# Mutating a nanobody against a Purpureocillium cyanovirin-N domain protein

The site on this Cyanovirin-N domain-containing protein from Purpureocillium posed a mixed chemical problem. Its strands and loops presented aromatic rings and prolines beside serines, charged residues and backbone groups, so a binder had to cover greasy surface while satisfying the polar atoms nearby.

Target sequence: MLPVTLTPTAMLGLFAAAAAQLTSQCQFVRFSPGFDPNDPISYTARCARVPGEPAEVCSELRLEHCFTNNDGSLGAAIDDNAERFTSSCPSCNVDSSGTIMFCICERLSKSYVYTSIRLGDFITVHDGLLACTTTVARQISECPVSWIGGPPRRRHFVG

Starting nanobody: QVQLVESVGGLVQPGDSLRLSCAASGPGVRIYGMAWFRQVPGKEREFVSHIMWDGKTFYADSVEGRFTISRDSAKRTVYLQMNTLAPEDTAAYYCAAQYSYYSSGGDPKYKWSWGQGTLVTVSS

Structure prediction before any mutation:
């Protein structure tokens, strides 16, 4: 429940440390672009509860309230009252390491641009759970297997 | 894994048209969308056009009205019809595909793959 209290504006010189949290504490597992209503836009990672310690938590962070589209530029949502960026950014993906999210976003001019945001600048880790300013991830008991990351887990597929 | 093969580009004059194609191949993948990007040396890669699995199309402001993206889903091929070409359209054009596949663990993985690029030169 408790979100990380550090914000980018309050910790300007230390915001690089928040980016280090995601990449240093977590192993990217899976990104869903939200093309299936039963699989909304989300980011899943296995993160250490404490930096450098072996105990890990797998969590899934719903992203629709984490970001906003400001005239074709992605930014962090400050609260959950903001319109979901997915309404104007119909196609999003992440790079292979799960570090940068790219989207095709509508500008106020109604044209589209390719824009990106570095996820680690806005996603933090608290006791192994991912969070953004507006949203705390839910813990997942069986982490989906990632070919890029950790060891495979047994398949559990719901059709 | 998806492999993308772009058509040969070309050298054309201002006002000419050119059609690019890109075929996606790979076993066991589902294509959710295909796109075109372009890059001029020394600049960042720029979005040109995107077509989604449901047929929706999206265009950058600089090409809307002049370029048309289309697809042949049976052949997993995307086309870019480029009309009224200008010197500013000179770039390496890259095809991209957004797709899913299953790996160990059962959940689908979502990726983008990029083609090798093809050069289009518009000169007087």
């Amino acid at each position: 429940m408790l979100p990380v209290t550090l914000t980018p504006t309050a910790m300007l010189g230390l915001f690089a440390a928040a980016a280090a949290q995601l990449t240093s504490q977590c192993q990217f597992v899976r990104f869903s672009p939200g093309f299936d209503p039963n699989d909304p836009i989300s980011y899943t990672a296995r993160c250490a509860r404490v930096p450098g310690e072996p105990a890990e938590v797998c969590s899934e962070l719903r992203l629709e309230h984490c970001f906003t589209n400001n005239d074709g530029s992605l930014g962090a949502a400050i609260d959950d009252n903001a319109e979901r960026f997915t309404s104007s950014c119909p196609s999003c993906n992440v790079d292979s390491s799960g570090t940068i999210m790219f989207c095709i976003c509508e500008r106020l001019s109604k044209s589209y641009v390719y824009t990106s945001i570095r996820l680690g600048d806005f996603i933090t880790v608290h006791d192994g759970l991912l969070a953004c300013t507006t949203t705390v991830a839910r813990q997942i008991s069986e982490c989906p297997v990632s070919w890029i990351g950790g060891p495979p887990r047994r398949r559990h597929f719901v059709g | 894994q998806v492999q993308l093969v772009e058509s040969v580009g070309g050298l054309v004059q201002p006002g000419d048209s050119l059609r690019l194609s890109c075929a996606a191949s790979g076993p066991g993948v589902r294509i959710y969308g295909m796109a075109w990007f372009r890059q001029v040396p020394g600049k960042e890669r720029e979005f040109v056009s995107h077509i989604m699995w449901d047929g929706k199309t999206f265009y950058a402001d600089s090409v809307e009205g002049r370029f048309t993206i289309s697809r042949d889903s049976a052949k997993r091929t995307v086309y870019l019809q480029m009309n009224t070409l200008a010197p500013e359209d000179t770039a390496a054009y890259y095809c991209a595909a957004q797709y899913s596949y299953y790996s160990s663990g059962g959940d689908p993985k979502y990726k983008w793959s990029w083609g090798q690029g093809t050069l289009v030169t518009v000169s007087s």

Every structure and binding outcome here was computed, not measured. Residues are numbered sequentially along each chain, without an antibody scheme. All mutations were in the nanobody, and each variant was compared with the reference, the best design so far.

## Proline in place of Tyr32, arginine in place of Ser104, phenylalanine in place of Tyr110

In CDR1, Tyr32 rested on target Phe35. In CDR3, Ser104 grazed target Val145 and Trp147, while Tyr110 lay against target Ser32 and Pro33. Predicted binding fell sharply, and no reliable pose emerged. Losing the ring beside Phe35 may have hurt, but no mutation could be blamed individually.

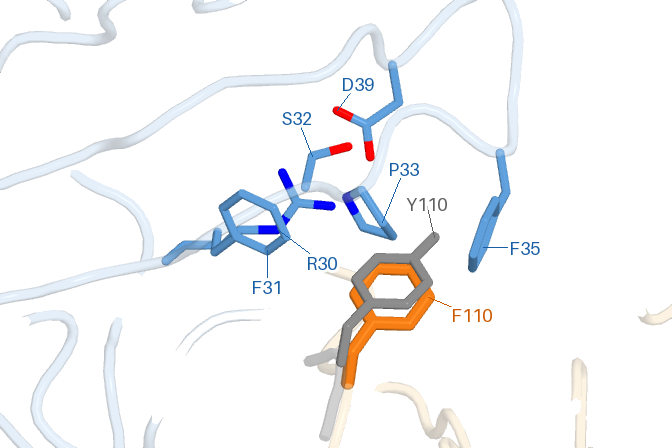
Phenylalanine (orange) in place of Tyr110 (gray), overlaid on the earlier pose near target Ser32, Pro33 and Phe35 (blue). Each close-up shows one of several predicted models, with close polar atoms joined by dashes; the text follows the consensus of the predictions, so the two can differ.

## Tryptophan in place of Gln98

Gln98, in CDR3, touched target Phe35 and Asn93 and hydrogen-bonded to target Ser91 and the Cys92 backbone. The variant was predicted to bind more weakly. Tryptophan kept the packing and reached target Ile104 but lost both hydrogen bonds, apparently a poor trade in this setting.

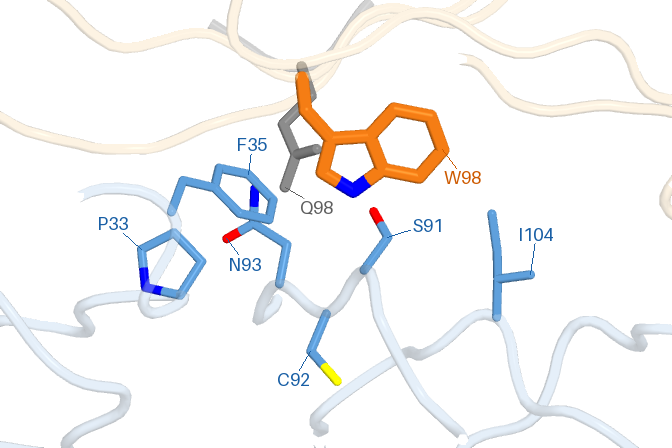
Tryptophan in place of Gln98, with target Phe35, Ser91, Cys92, Asn93 and Ile104.

## Isoleucine in place of Trp112

The nanobody's Trp112, in CDR3, leaned on target Asn93. With isoleucine there, the model found binding far less likely and could not place the nanobody confidently. The large ring may have supported this version of the loop.

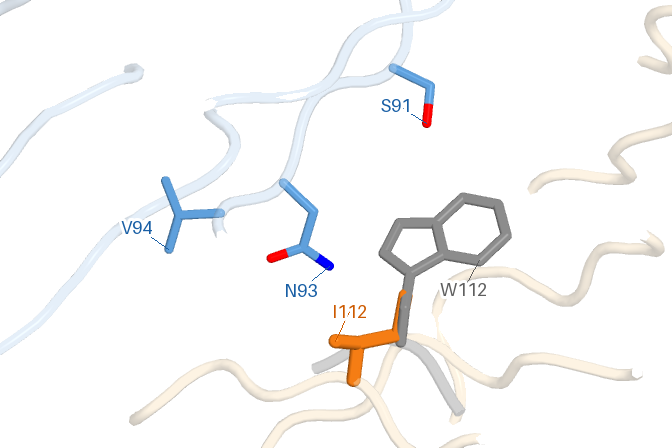
Isoleucine in place of Trp112, near target Ser91, Asn93 and Val94.

## Phenylalanine in place of Trp53, leucine in place of Tyr102, phenylalanine in place of Ser104

Trp53, in CDR2, met target Phe35. In CDR3, Tyr102 brushed target Phe157, and Ser104 brushed target Val145 and Trp147. Predicted binding was essentially unchanged. The pose moved, positions 53 and 102 had no lasting contact, and Phe104 still only skimmed the target, suggesting that these positions were peripheral.

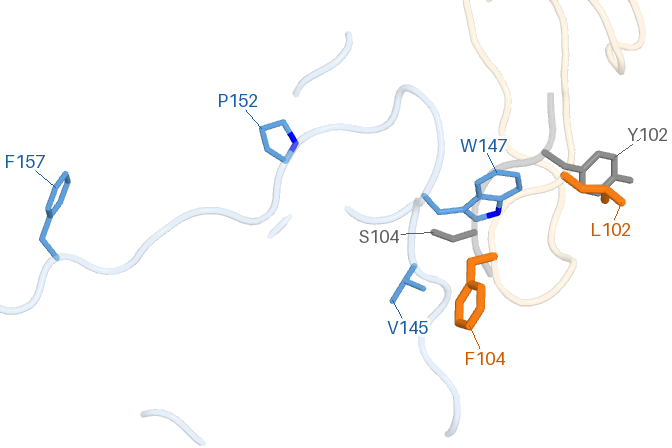
Phenylalanine in place of Ser104 and leucine in place of Tyr102, near target Val145, Trp147 and Phe157.

## Tryptophan in place of Tyr59

Tyr59, in CDR2, made a backbone-to-backbone hydrogen bond with target Tyr112. Predicted binding held level. The bond persisted, as suits a contact that uses no side-chain atoms, and the nanobody's Lys109 gained contact with target Trp147.

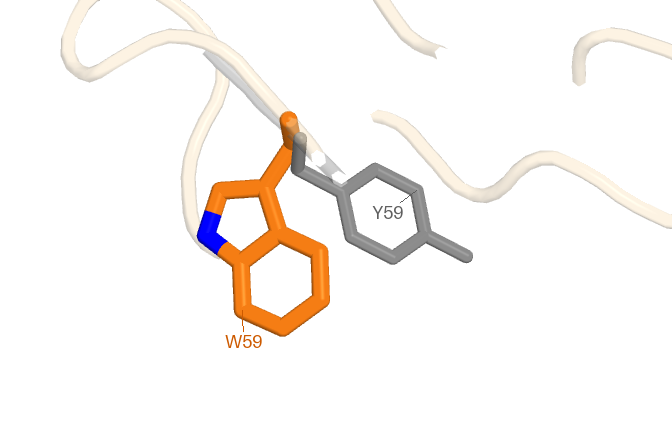
Tryptophan in place of Tyr59, with no target residue close enough to draw.

## Alanine in place of Gln98

This mutation removed the amide that bonded to target Ser91 and Cys92, beside Phe35 and Asn93. The variant was predicted to bind much more weakly. The pose shifted and alanine merely grazed Phe35. A methyl group probably could neither fill the space nor replace the hydrogen bonds.

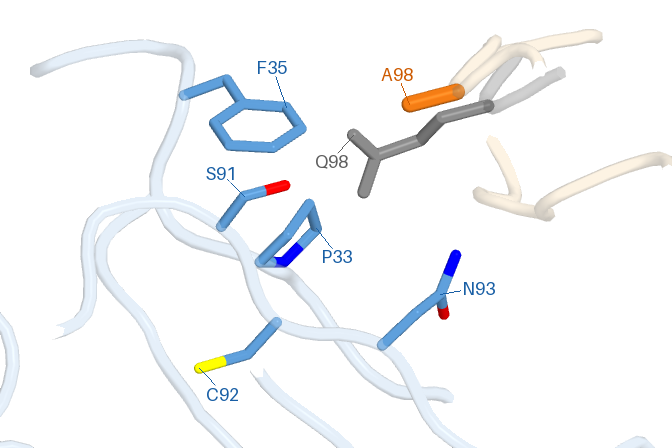
Alanine in place of Gln98, with target Phe35, Ser91, Cys92 and Asn93.

## Asparagine in place of Phe58, aspartate in place of Gly106, arginine in place of Tyr110

Phe58, in CDR2, packed against target Pro90 and Tyr112. In CDR3, Gly106 had no stable contact, and Tyr110 covered target Ser32 and Pro33. Predicted binding was greatly reduced, with no dependable pose. Two contacting rings had gone at once, a plausible cause.

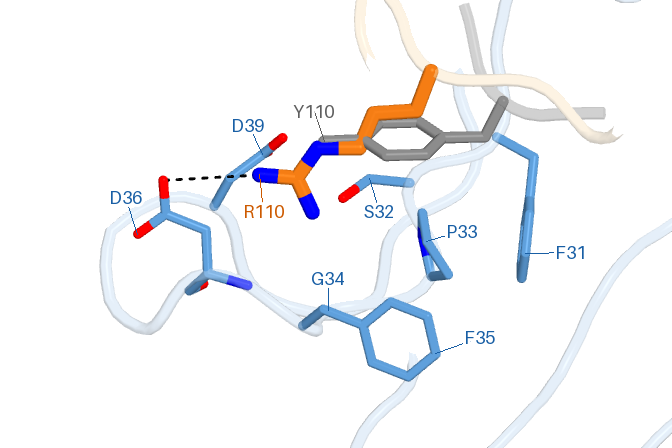
Arginine in place of Tyr110, near target Ser32, Pro33, Phe35 and Asp39.

## Arginine in place of Tyr110

Here only the ring over target Ser32 and Pro33 was replaced. Binding was again far less likely, by the model, and the pose uncertain. This mutation alone was therefore enough to do the damage. Aromatic faces stack well on proline, which a flexible, charged chain probably could not imitate.

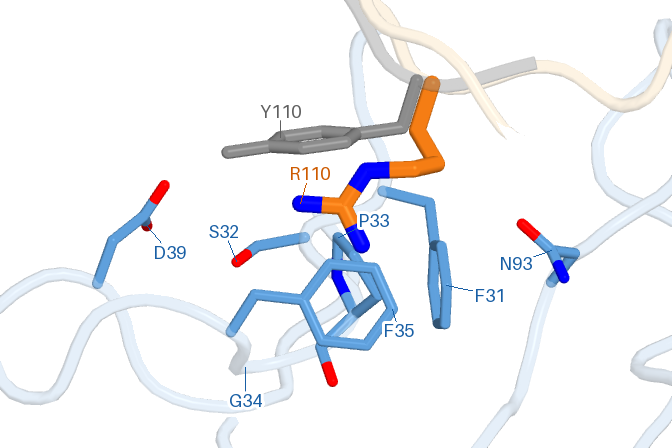
Arginine in place of Tyr110, overlaid on the earlier pose by target Ser32, Pro33 and Phe35.

## Phenylalanine in place of Tyr59, tryptophan in place of Gln98, leucine in place of Asp107

Tyr59 bonded to the target Tyr112 backbone, Gln98 bonded to target Ser91 and Cys92, and Asp107, in CDR3, lay against target Arg30. The variant was predicted to bind more tightly and became the reference.

In a shifted pose, Phe59 kept the backbone bond, Trp98 met target Ile104 and Leu107 lay on Arg30, while Trp53 left target Phe35. Leucine may have suited arginine's hydrocarbon stem. Since Trp98 alone had fared worse, its partners evidently mattered, though their shares were unresolved.

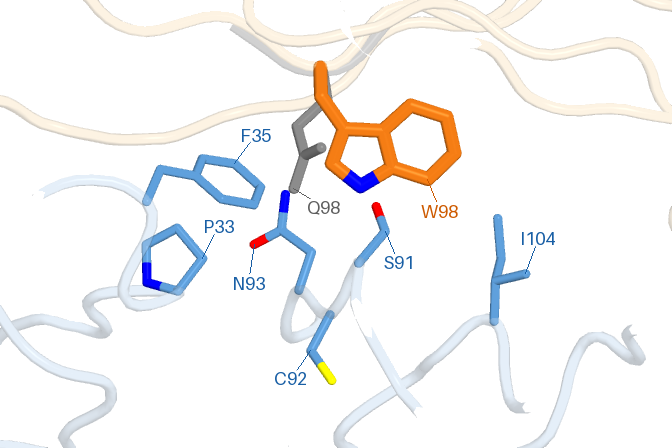
Tryptophan in place of Gln98, among target Phe35, Ser91, Asn93 and Ile104.

## Isoleucine in place of Phe59, leucine in place of Gly105, methionine in place of Leu107

Phe59 held the backbone bond to target Tyr112, Gly105 in CDR3 had no steady partner, and Leu107 touched target Arg30. Predicted binding dropped steeply.

The pose moved. Met107 added target Pro144 and Leu105 brushed target Val145 and Arg153, but Ile59 lost the backbone bond. Despite some gains elsewhere, framework Phe47 left target Tyr114 and Tyr110 left target Phe35. Those losses probably outweighed the new contacts.

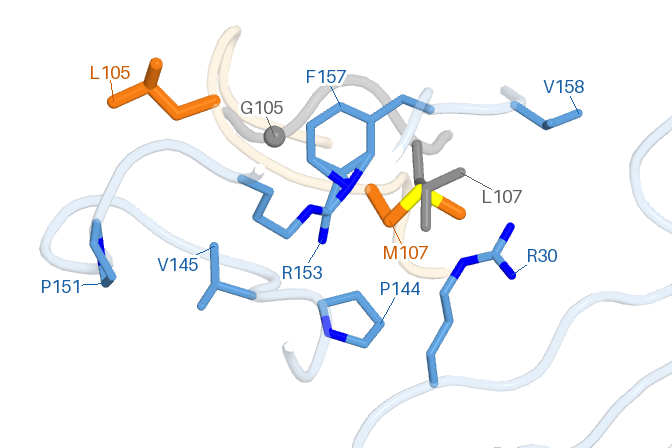
Methionine in place of Leu107 and leucine in place of Gly105, near target Arg30, Pro144, Val145 and Arg153.

## Tyrosine in place of His50, phenylalanine in place of Met52

In CDR2, His50 hydrogen-bonded to target Ser91 and touched target Ile104, while Met52 contacted target Phe35. The variant was much less likely to bind, by the model.

Both replacements kept those contacts, and framework Asp61 gained a salt bridge to target Arg107. However, Trp98 traded Ile104 for target Pro33 and Phe35, and Tyr110 lost Phe35. The bulkier pair may have crowded its neighbours.

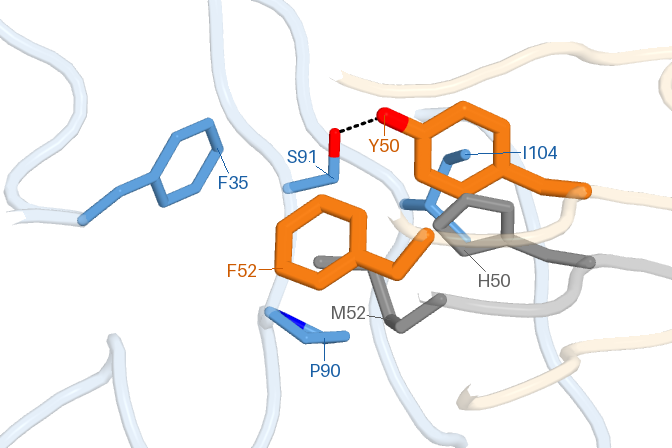
Tyrosine in place of His50 and phenylalanine in place of Met52, with target Phe35, Ser91 and Ile104.

## Isoleucine in place of Trp112, alongside Trp98

Trp112 still rested on target Asn93, now in a reference carrying Phe59, Trp98 and Leu107. Predicted binding improved, and the mutation was kept.

Ile112 retained Asn93, Trp98 gained target Phe35, and Tyr110 hydrogen-bonded to target Asp39. A smaller residue may have let the bulky Trp98 settle. The same mutation had been very damaging in the starting design, so its effect depended on context.

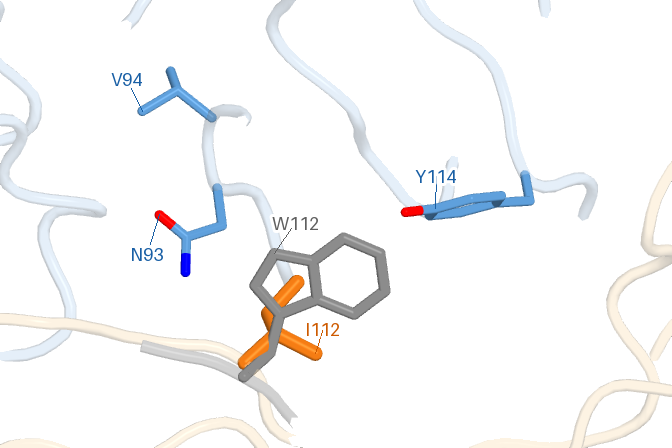
Isoleucine in place of Trp112, near target Asn93, Val94 and Tyr114.

## Arginine in place of Trp53, tyrosine in place of Lys109

Neither Trp53 in CDR2 nor Lys109 in CDR3 had a lasting target contact. Tighter binding was predicted, and both mutations entered the reference.

Arg53 made no steady contact, whereas Tyr109 packed against target Arg30 and Val145 and hydrogen-bonded to the Val145 backbone. Met52 also gained target Pro90, and Trp98 bonded to the target Cys92 backbone. Tyrosine, offering both ring and hydroxyl, seemed the likelier contributor but was not tested alone.

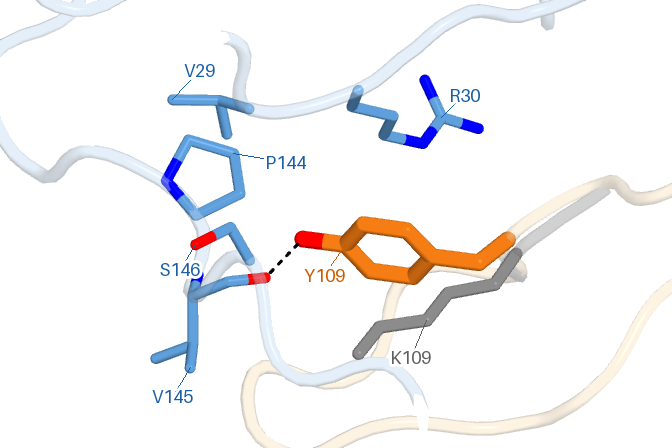
Tyrosine in place of Lys109, with target Arg30, Pro144 and Val145.

## Tryptophan in place of Phe59

Phe59 engaged target Tyr112 through its backbone. The prediction was about the same with tryptophan. The bond survived and the nanobody's Lys111 reached target Trp147. Ring size again seemed unimportant.

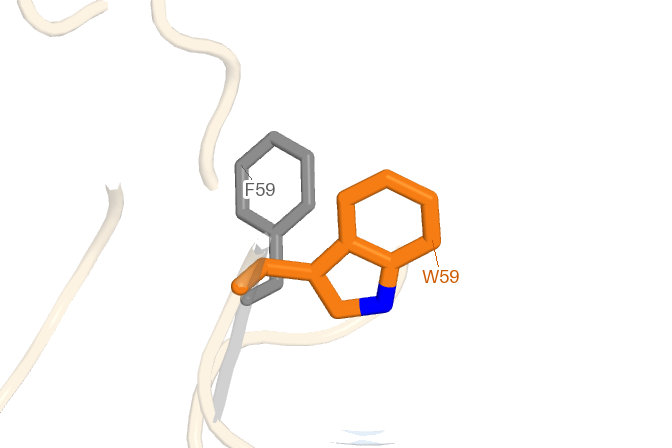
Tryptophan in place of Phe59, with no target residue within drawing range.

## Glycine in place of Tyr32, glutamate in place of Ser104, glutamate in place of Tyr110

Tyr32 touched target Phe35, and Ser104 had no stable partner. Tyr110 covered target Ser32, Pro33 and Phe35 and bonded to target Asp39. The variant was predicted to bind far more weakly and had no trustworthy pose. Stripping two rings from Phe35 and putting an acid near Asp39 could both have contributed.

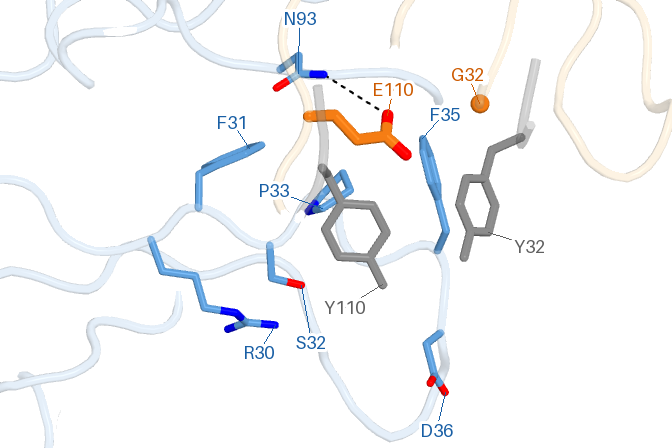
Glutamate in place of Tyr110 and glycine in place of Tyr32, near target Ser32, Pro33 and Phe35.

## Tyrosine in place of Phe59, tryptophan in place of Tyr109

Phe59 bonded to the target Tyr112 backbone, and Tyr109 touched target Arg30 and bonded to target Val145. Predicted binding stayed similar, so neither mutation was kept. Tyr59 preserved its bond. Trp109 spread onto target Val29, Pro144 and Ser146 but lost the hydrogen bond, perhaps an even exchange.

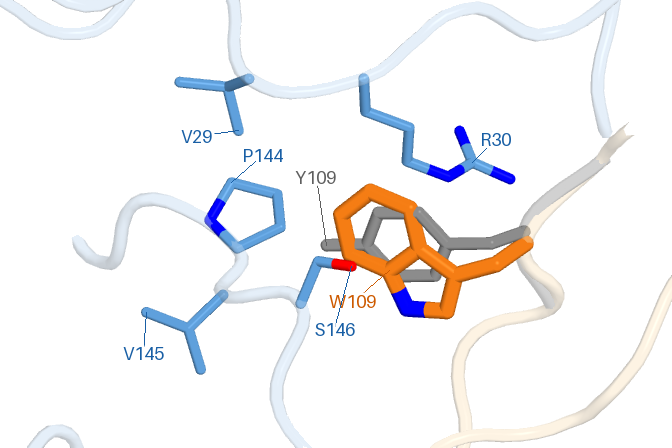
Tryptophan in place of Tyr109, with target Val29, Arg30, Pro144, Val145 and Ser146.

## Alanine in place of Ser104

The nanobody's Ser104 had no persistent contact. Predicted binding was unchanged, and the reference stood. Alanine only brushed target Arg154, consistent with a position at the rim.

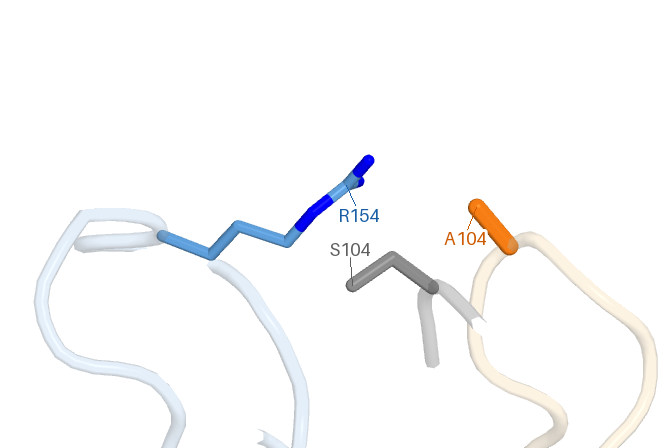
Alanine in place of Ser104 near target Arg154, with the earlier nanobody overlaid on the new pose.

## The final design

The best design carried Arg53, Phe59, Trp98, Leu107, Tyr109 and Ile112. It was predicted to bind far more tightly than the start, with a confidently modelled interface.

Final nanobody: QVQLVESVGGLVQPGDSLRLSCAASGPGVRIYGMAWFRQVPGKEREFVSHIMRDGKTFFADSVEGRFTISRDSAKRTVYLQMNTLAPEDTAAYYCAAWYSYYSSGGLPYYKISWGQGTLVTVSS

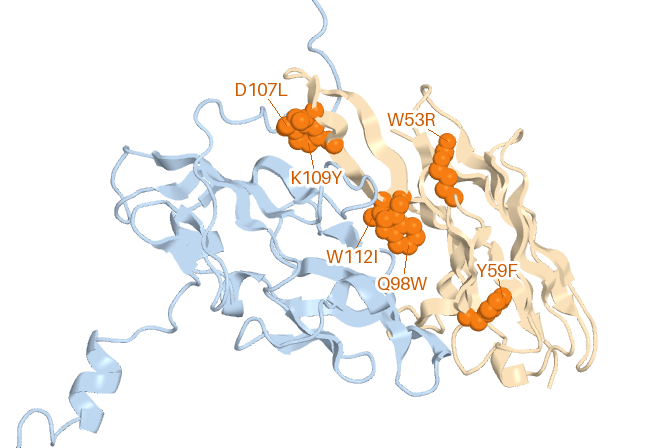
The final complex, with the target pale blue, the nanobody pale orange and the mutated side chains as orange spheres.

## What this target wants from a binder

The predictions favored nonpolar cover around target Phe35, supplied by the nanobody's Tyr32, Met52, Trp98 and Tyr110. Tyr110 also covered target Pro33 and bonded to Asp39. Position 98 needed reach, with tryptophan favored only alongside other mutations, after which position 112 did better as isoleucine.

Along the target's Ile104 and Tyr112 to Tyr114, the nanobody's Phe37, Phe47 and Phe58 provided aromatic packing, while His50 bonded to target Ser91. Any of the three rings tried at position 59 preserved the backbone bond to Tyr112. Beside target Arg30, the favored designs had leucine at 107, the Pro108 backbone hydrogen bond and an aromatic at 109.

The predictions argued against charge at nanobody position 110, alanine at 98, and enlarging 50 and 52 together. Isoleucine at 59 and the loss of Tyr32 were suspect, though neither was tested alone.